# Fitting a minibinder to an XRE family regulator

The target is a DNA-binding transcriptional regulator of the XRE family from Actinoplanes, or possibly one domain of it.

Target sequence: MTDTAPPHRQVTGDVDGQLIRKLRVEQGFTAATLARKAKPASLQHICDIERGRRKPSPVLLSRIAKALNTTSADLMRTPEAAGVNR

Starting minibinder, 75 residues: SRRYRILEAISRRMSELDADIANAKSPEEKAAYLAKYKATIEEVKQTLIDNGFSPSRVKTIAGNFEKKLEYLKAQ

This is the structural model for those sequences.
């Protein structure tokens, strides 16, 4: 209740691969299953996205979000306050 | 949380079986891993029950693995 000014969620930024993994795991999907549901994605591509090693295209992110019953916006990381270098 | 860690362990185990099936070197080896996948789903159901997941959550999670098993058998 402290922050009267800053915290709006930034709707841009990096994809939150850990969140993708969490939502996938909670639904009982293996990474291979998510890759199939979000085609055209390979298993390795999904694994790289979850680990933060690769950024999905907007189309792929949308398909991942649909497969996980959420939205692309929900899968984005919160803004990096430190990343703005203030 | 403890429940997420249980689900994560299940996901790792099932993912290892996915890889075993994908990398099987013969139809016989693939059939053996598919049988192990099926048996592991039953262990997953019991693990979820033992750890307090609701019946509907058990049905959803195990059901998704059962659908995956049927997909893998049809490959």
């Amino acid at each position: 209740m402290t922050d009267t000014a800053p915290p709006h969620r930034q709707v841009t930024g990096d994809v939150d691969g850990q969140l993708i993994r969490k939502l996938r795991v909670e639904q009982g999907f293996t990474a291979a299953t998510l890759a199939r549901k979000a085609k055209p994605a390979s298993l390795q591509h999904i694994c790289d996205i979850e680990r933060g090693r690769r950024k999905p295209s907007p189309v792929l992110l949308s398909r991942i979000a649909k497969a996980l019953n959420t939205t692309s916006a929900d899968l984005m990381r919160t803004p990096e306050a430190a990343g703005v270098n203030r | 949380s403890r429940r997420y860690r249980i689900l994560e362990a299940i996901s790792r185990r099932m993912s290892e079986l996915d890889a075993d099936i994908a990398n099987a070197k013969s139809p016989e080896e693939k059939a053996a891993y598919l049988a192990k996948y099926k048996a592991t789903i039953e262990e997953v159901k019991q693990t979820l029950i033992d750890n307090g997941f609701s019946p509907s959550r058990v049905k959803t999670i195990a059901g998704n693995f059962e659908k995956k098993l049927e997909y893998l058998k049809a490959q």

The site on the target spans a helical stretch from Arg21 to Gln27, a loop of Gly28, Phe29 and Thr30, and another helical stretch from Ala32 to Lys37. The binder meets it with helices 1 and 3. Nothing here has been assayed: every structure and every effect on binding is a model's prediction. Each mutant is built on the working design, the best so far, and compared with it.

## Helix 1 and the target's arginines

The first mutant, L7A with S11D, is predicted to weaken affinity sharply. Binder Leu7 originally packs against target Glu26, while Ser11 hydrogen-bonds to target Arg24 and rests on Val25. Alanine offers less packing surface and aspartate adds a charge, but the mutant has no reliable pose to show which matters.

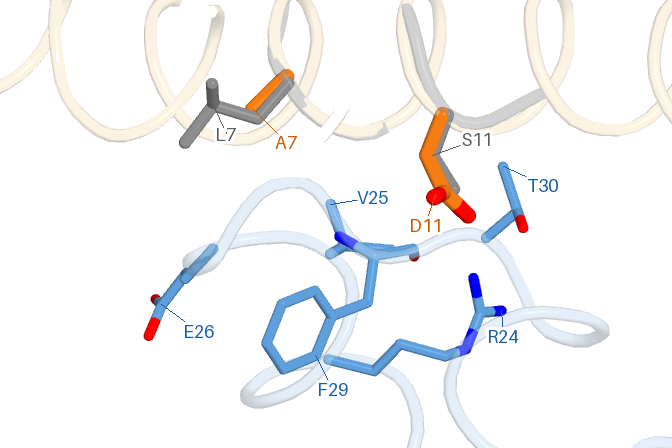
L7A and S11D overlaid on the earlier pose near target Arg24, Val25 and Glu26, with old side chains gray, new ones orange and target residues blue. Each close-up shows one of several predicted models, with close polar atoms joined by dashes; the text follows the consensus of the predictions, so the two can differ.

For E8Q with S11D, the computed verdict is much worse binding. Binder Glu8 forms a salt bridge with target Arg21, which neutral glutamine cannot preserve. Again, no dependable complex emerges.

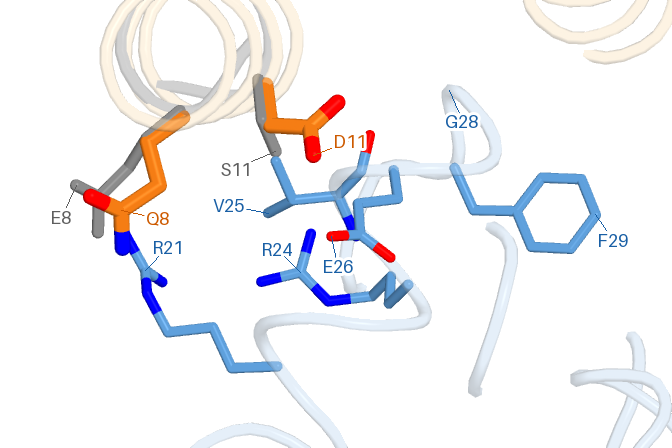
E8Q and S11D overlaid on the earlier pose near target Arg21, Arg24 and Val25.

With only E8Q in place, the binder is expected to fall far short of the working design. Glutamine is nearly glutamate's size, so the loss of a credible pose points to the charge facing target Arg21. It also means S11D need not explain the previous result.

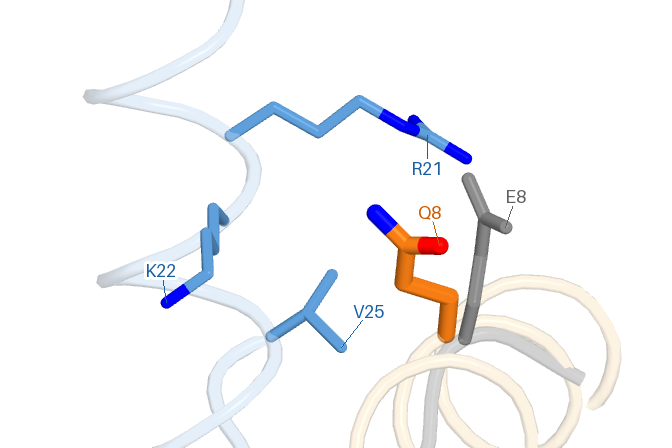
E8Q overlaid on the earlier pose beside target Arg21, Lys22 and Val25.

The E8R and S11L mutant seems, in the model, to bind far less strongly. Its placement is uncertain, but arginine would face target Arg21 with a like charge, and leucine cannot keep serine's hydrogen bond to target Arg24.

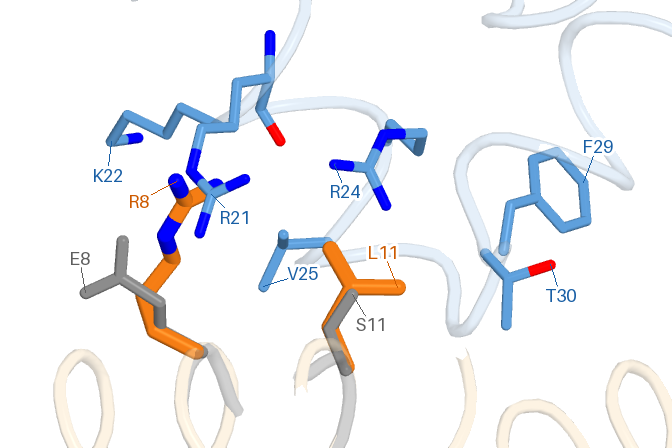
E8R and S11L overlaid on the earlier pose near target Arg21, Arg24 and Val25.

## Around the target's loop

Pairing S15A with Y71F greatly lowers predicted affinity. Binder Ser15 only grazes target Thr30 and Ala31, and Tyr71 lies against target Arg36. Each substitution merely removes a hydroxyl, so those contacts do not explain why the pose becomes unreliable.

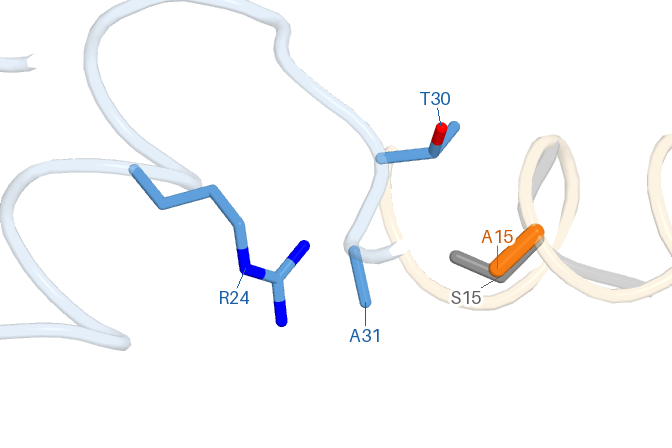
S15A overlaid on the earlier pose near target Arg24, Thr30 and Ala31.

Modelled binding for D18N with I61L is much worse, with no settled pose. Binder Asp18 hydrogen-bonds to target Thr30 and packs against it, whereas Ile61 just brushes target Glu26 through Gly28. Asparagine may be a weaker hydrogen-bond acceptor here, though leucine's different branching could also contribute.

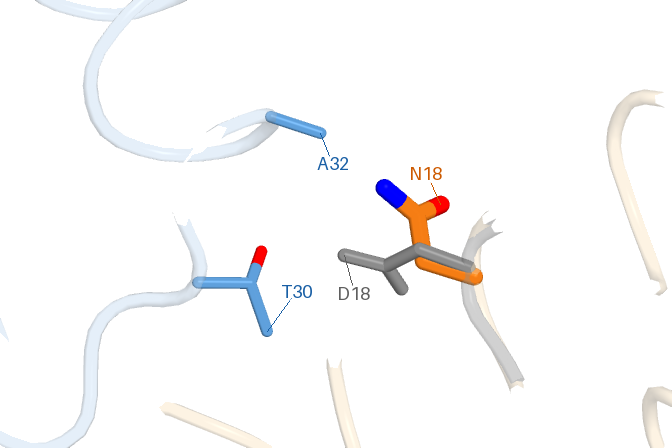
D18N overlaid on the earlier pose beside target Thr30 and Ala32.

With E8W and M14Q, the binder is predicted to trail the working design badly. Binder Met14 hardly reaches target Thr30, while tryptophan gives up the salt bridge to target Arg21. The lack of a convincing pose echoes E8Q, although M14Q is not tested separately.

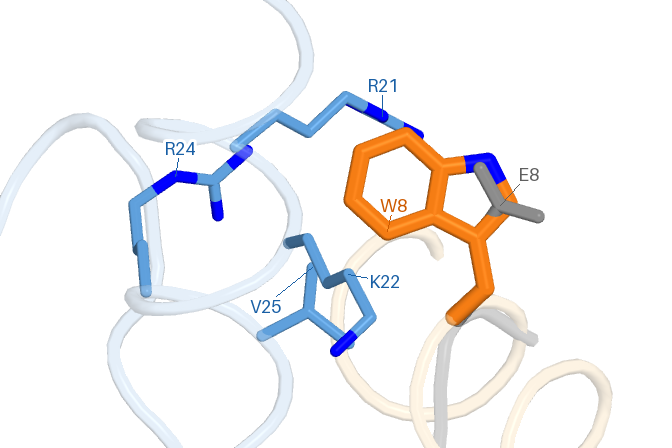
E8W overlaid on the earlier pose near target Arg21, Arg24 and Val25.

## The interface and its margins

The R3Q and E16R mutant looks, by prediction, to bind more strongly, and it becomes the working design. Neither position holds a steady target contact before or after. Elsewhere, binder Glu8 gains packing against target Arg21, and binder Arg57 loses its hydrogen bond to the backbone of target Glu26. These shifts do not clearly explain the gain, which may be indirect.

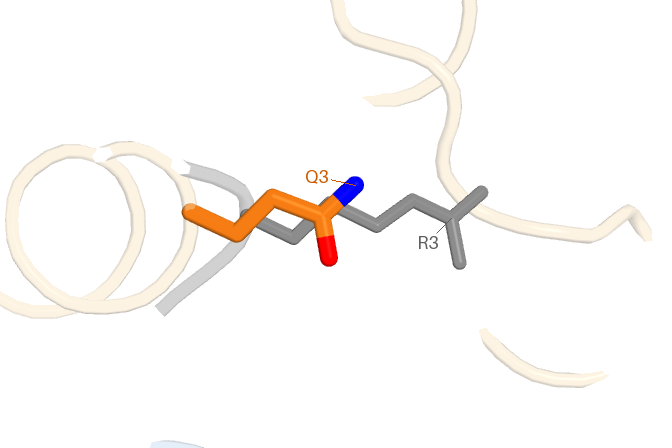
R3Q on the binder, with no target residue close enough to draw.

Combining S15W and K68S cuts computed affinity steeply and leaves the pose unresolved. Tryptophan adds bulk where binder Ser15 skims target Thr30 and Ala31. Serine may also be too short to replace Lys68's hydrogen bond to target Thr33.

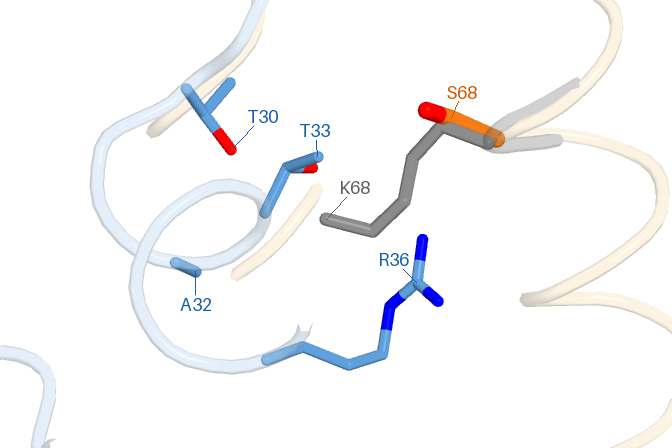
K68S overlaid on the earlier pose near target Thr30, Thr33 and Arg36.

For M14Y with Y71F, predicted binding worsens. Binder Tyr14 touches target Thr30 as lightly as methionine does, and Phe71 still packs against target Arg36. The contacts offer no explanation for the decline.

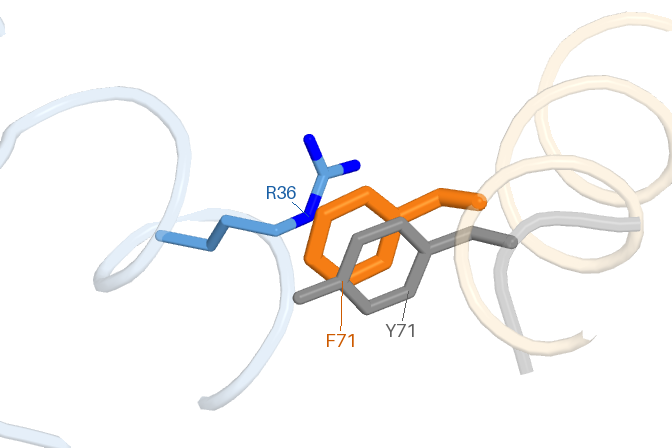
Y71F beside target Arg36.

With L7R and F65Y, the binder is expected to underperform by a wide margin, and no trustworthy pose appears. Arginine might seem a natural partner for target Glu26, but it replaces Leu7's nonpolar packing there. Binder Phe65 sits against target Gly28, where an added hydroxyl may be hard to accommodate.

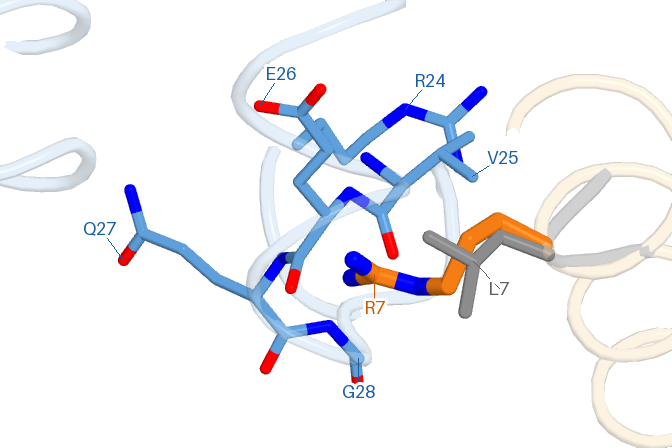
L7R overlaid on the earlier pose near target Val25, Glu26 and Gln27.

The R57Y and Y71L mutant appears in the model to bind far more weakly. Binder Arg57 by now makes only glancing contact with target Glu26, while leucine removes the flat ring lying on target Arg36. With the pose in doubt, neither substitution can be singled out.

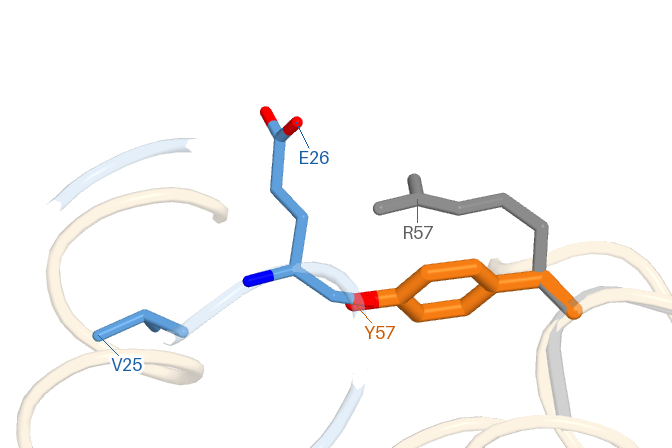
R57Y overlaid on the earlier pose near target Val25 and Glu26.

Together, Y4S and E8D are predicted to weaken affinity severely, leaving no clear binding arrangement. Serine removes the binder ring that covers target Lys22 and Val25. Aspartate keeps Glu8's charge but may lack the reach to pair with and pack against target Arg21.

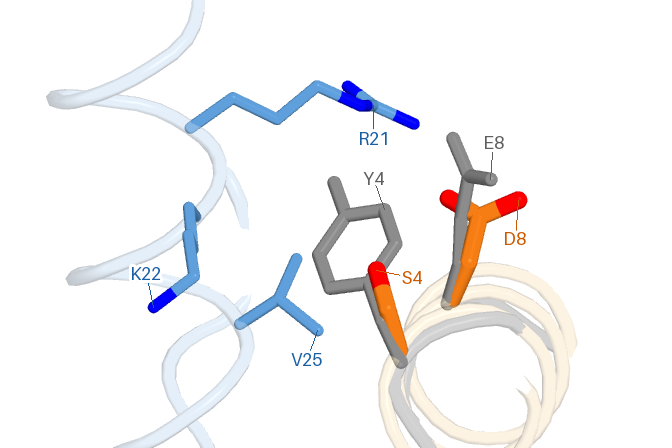
Y4S and E8D overlaid on the earlier pose beside target Arg21, Lys22 and Val25.

## Helix 3 opposite the target's Thr33 to Lys37

For K67E with K68Y, computed binding improves, and both are carried forward. Binder Lys67 has no steady contact, but Glu67 forms a salt bridge with target Lys37. Tyr68 trades lysine's hydrogen bond to target Thr33 for packing across Ala32, Thr33 and Arg36. Removing positive charge opposite this basic patch plausibly helps, though the credit belongs to the pair.

Farther away, binder Tyr4 gains a hydrogen bond to target Arg21 and packing on Glu26, and binder Arg57 recovers its backbone hydrogen bond.

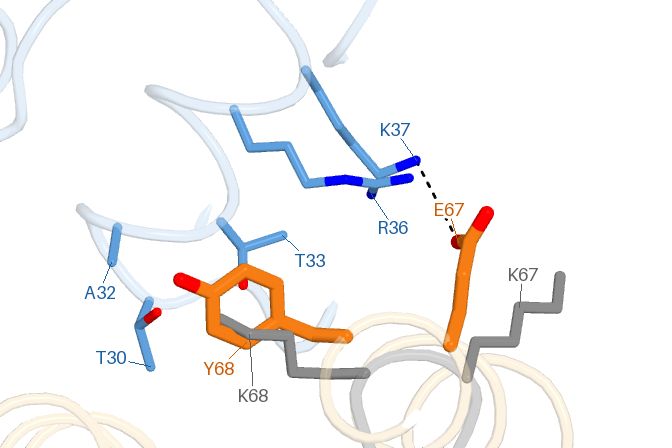
K67E and K68Y facing target Ala32, Thr33, Arg36 and Lys37.

## The patch around the target's Val25

With L7W in place, the binder is predicted to fall well behind the working design. The pose changes: instead of packing on target Glu26, Trp7 lies against target Pro6, Pro7 and Ser62, hydrogen-bonding to the serine. The large ring may fit poorly in leucine's place, and new contacts elsewhere do not compensate.

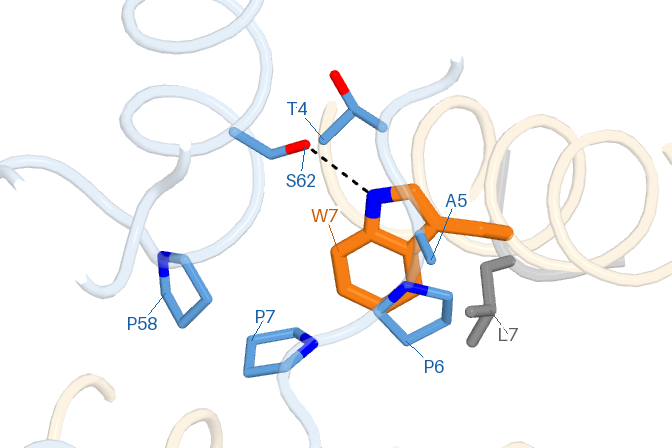
L7W near target Pro6, Pro7 and Ser62, with the old binder overlaid on the new pose.

The Y4W and Y71Q mutant seems, computationally, to bind much less strongly. Binder Trp4 still covers target Lys22 and Val25, but loses tyrosine's hydrogen bond to Arg21 and its packing on Glu26. Binder Gln71 keeps contact with target Arg36 and adds a hydrogen bond, while Tyr68 slips off target Ala32. The lost contacts may outweigh the new bond.

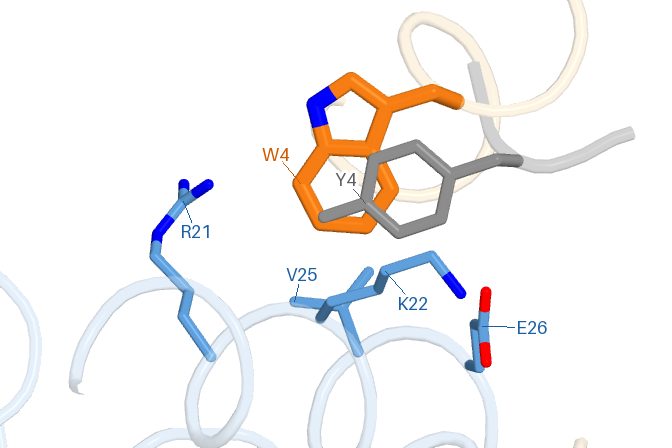
Y4W beside target Arg21, Lys22, Val25 and Glu26.

On its own, S11D raises predicted affinity and joins the working design. Serine's hydrogen bond to target Arg24 becomes a salt bridge, and packing on target Val25 survives. Binder Glu8 loses its packing on target Arg21 but keeps the charge pairing. A short acid evidently suits this spot. Its earlier poor showings may reflect the accompanying L7A and E8Q, although the rest of the binder has also changed.

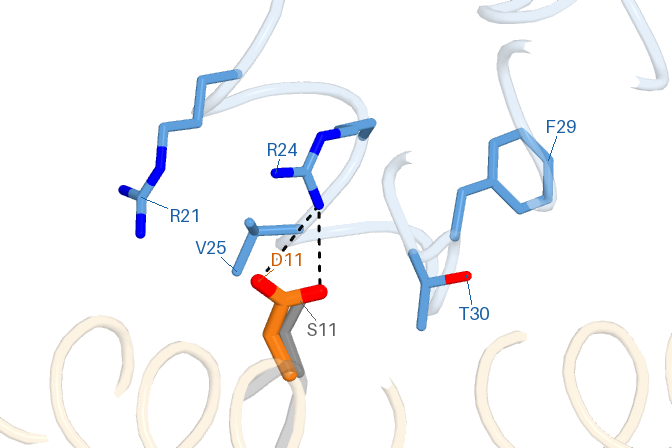
S11D near target Arg21, Arg24 and Val25.

## Beside the target's Arg36

For D20A with Y68Q, modelled binding holds about steady, so the working design is kept. Binder position 20 has no stable contact either way. Gln68 gives up packing on target Ala32 and Arg36, still rests on Thr33, and hydrogen-bonds to Thr33 and Arg36. Binder Glu67 also gains a salt bridge to target Arg36. Polar contacts apparently can stand in for the ring here.

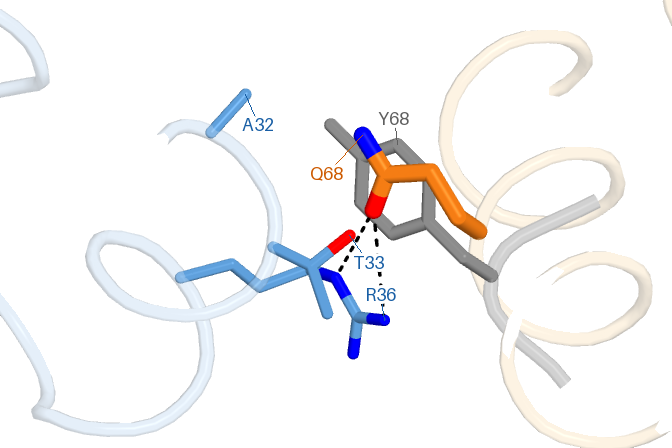
Y68Q beside target Ala32, Thr33 and Arg36.

## What the target wants

The best design carries R3Q, S11D, E16R, K67E and K68Y. It is predicted to bind far better than the start, with a confidently modelled interface.

Final sequence: SRQYRILEAIDRRMSRLDADIANAKSPEEKAAYLAKYKATIEEVKQTLIDNGFSPSRVKTIAGNFEEYLEYLKAQ

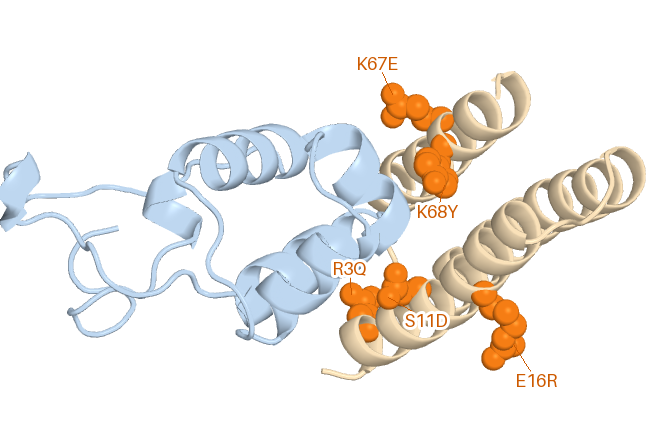
The whole final complex, target pale blue and binder pale orange, with side chains that differ from the start as orange spheres.

The predictions favor acids facing the target's basic residues: binder Glu8 for Arg21, Asp11 for Arg24 and Glu67 for Lys37. The first two have support from single substitutions, while Glu67 arrives in a pair.

They also favor keeping the surrounding fit. On helix 1, Tyr4 covers target Lys22, Val25 and Glu26 and hydrogen-bonds to Arg21, a medium-sized nonpolar Leu7 rests on target Glu26, and Asp18 hydrogen-bonds to target Thr30. On helix 3, Asn64, never varied, bonds to the backbone of target Gln27, Phe65 covers target Gly28, and Tyr71 lies on target Arg36. Binder position 68 accepts tyrosine or glutamine, both uncharged and long enough to reach target Thr33 and Arg36.

The clearest things to avoid are neutralizing binder Glu8 and putting tryptophan at position 7. Replacing Tyr4, Asp18, Phe65 or Tyr71, or shrinking position 68 to serine, also looks risky in the predictions, though that evidence comes only from paired substitutions.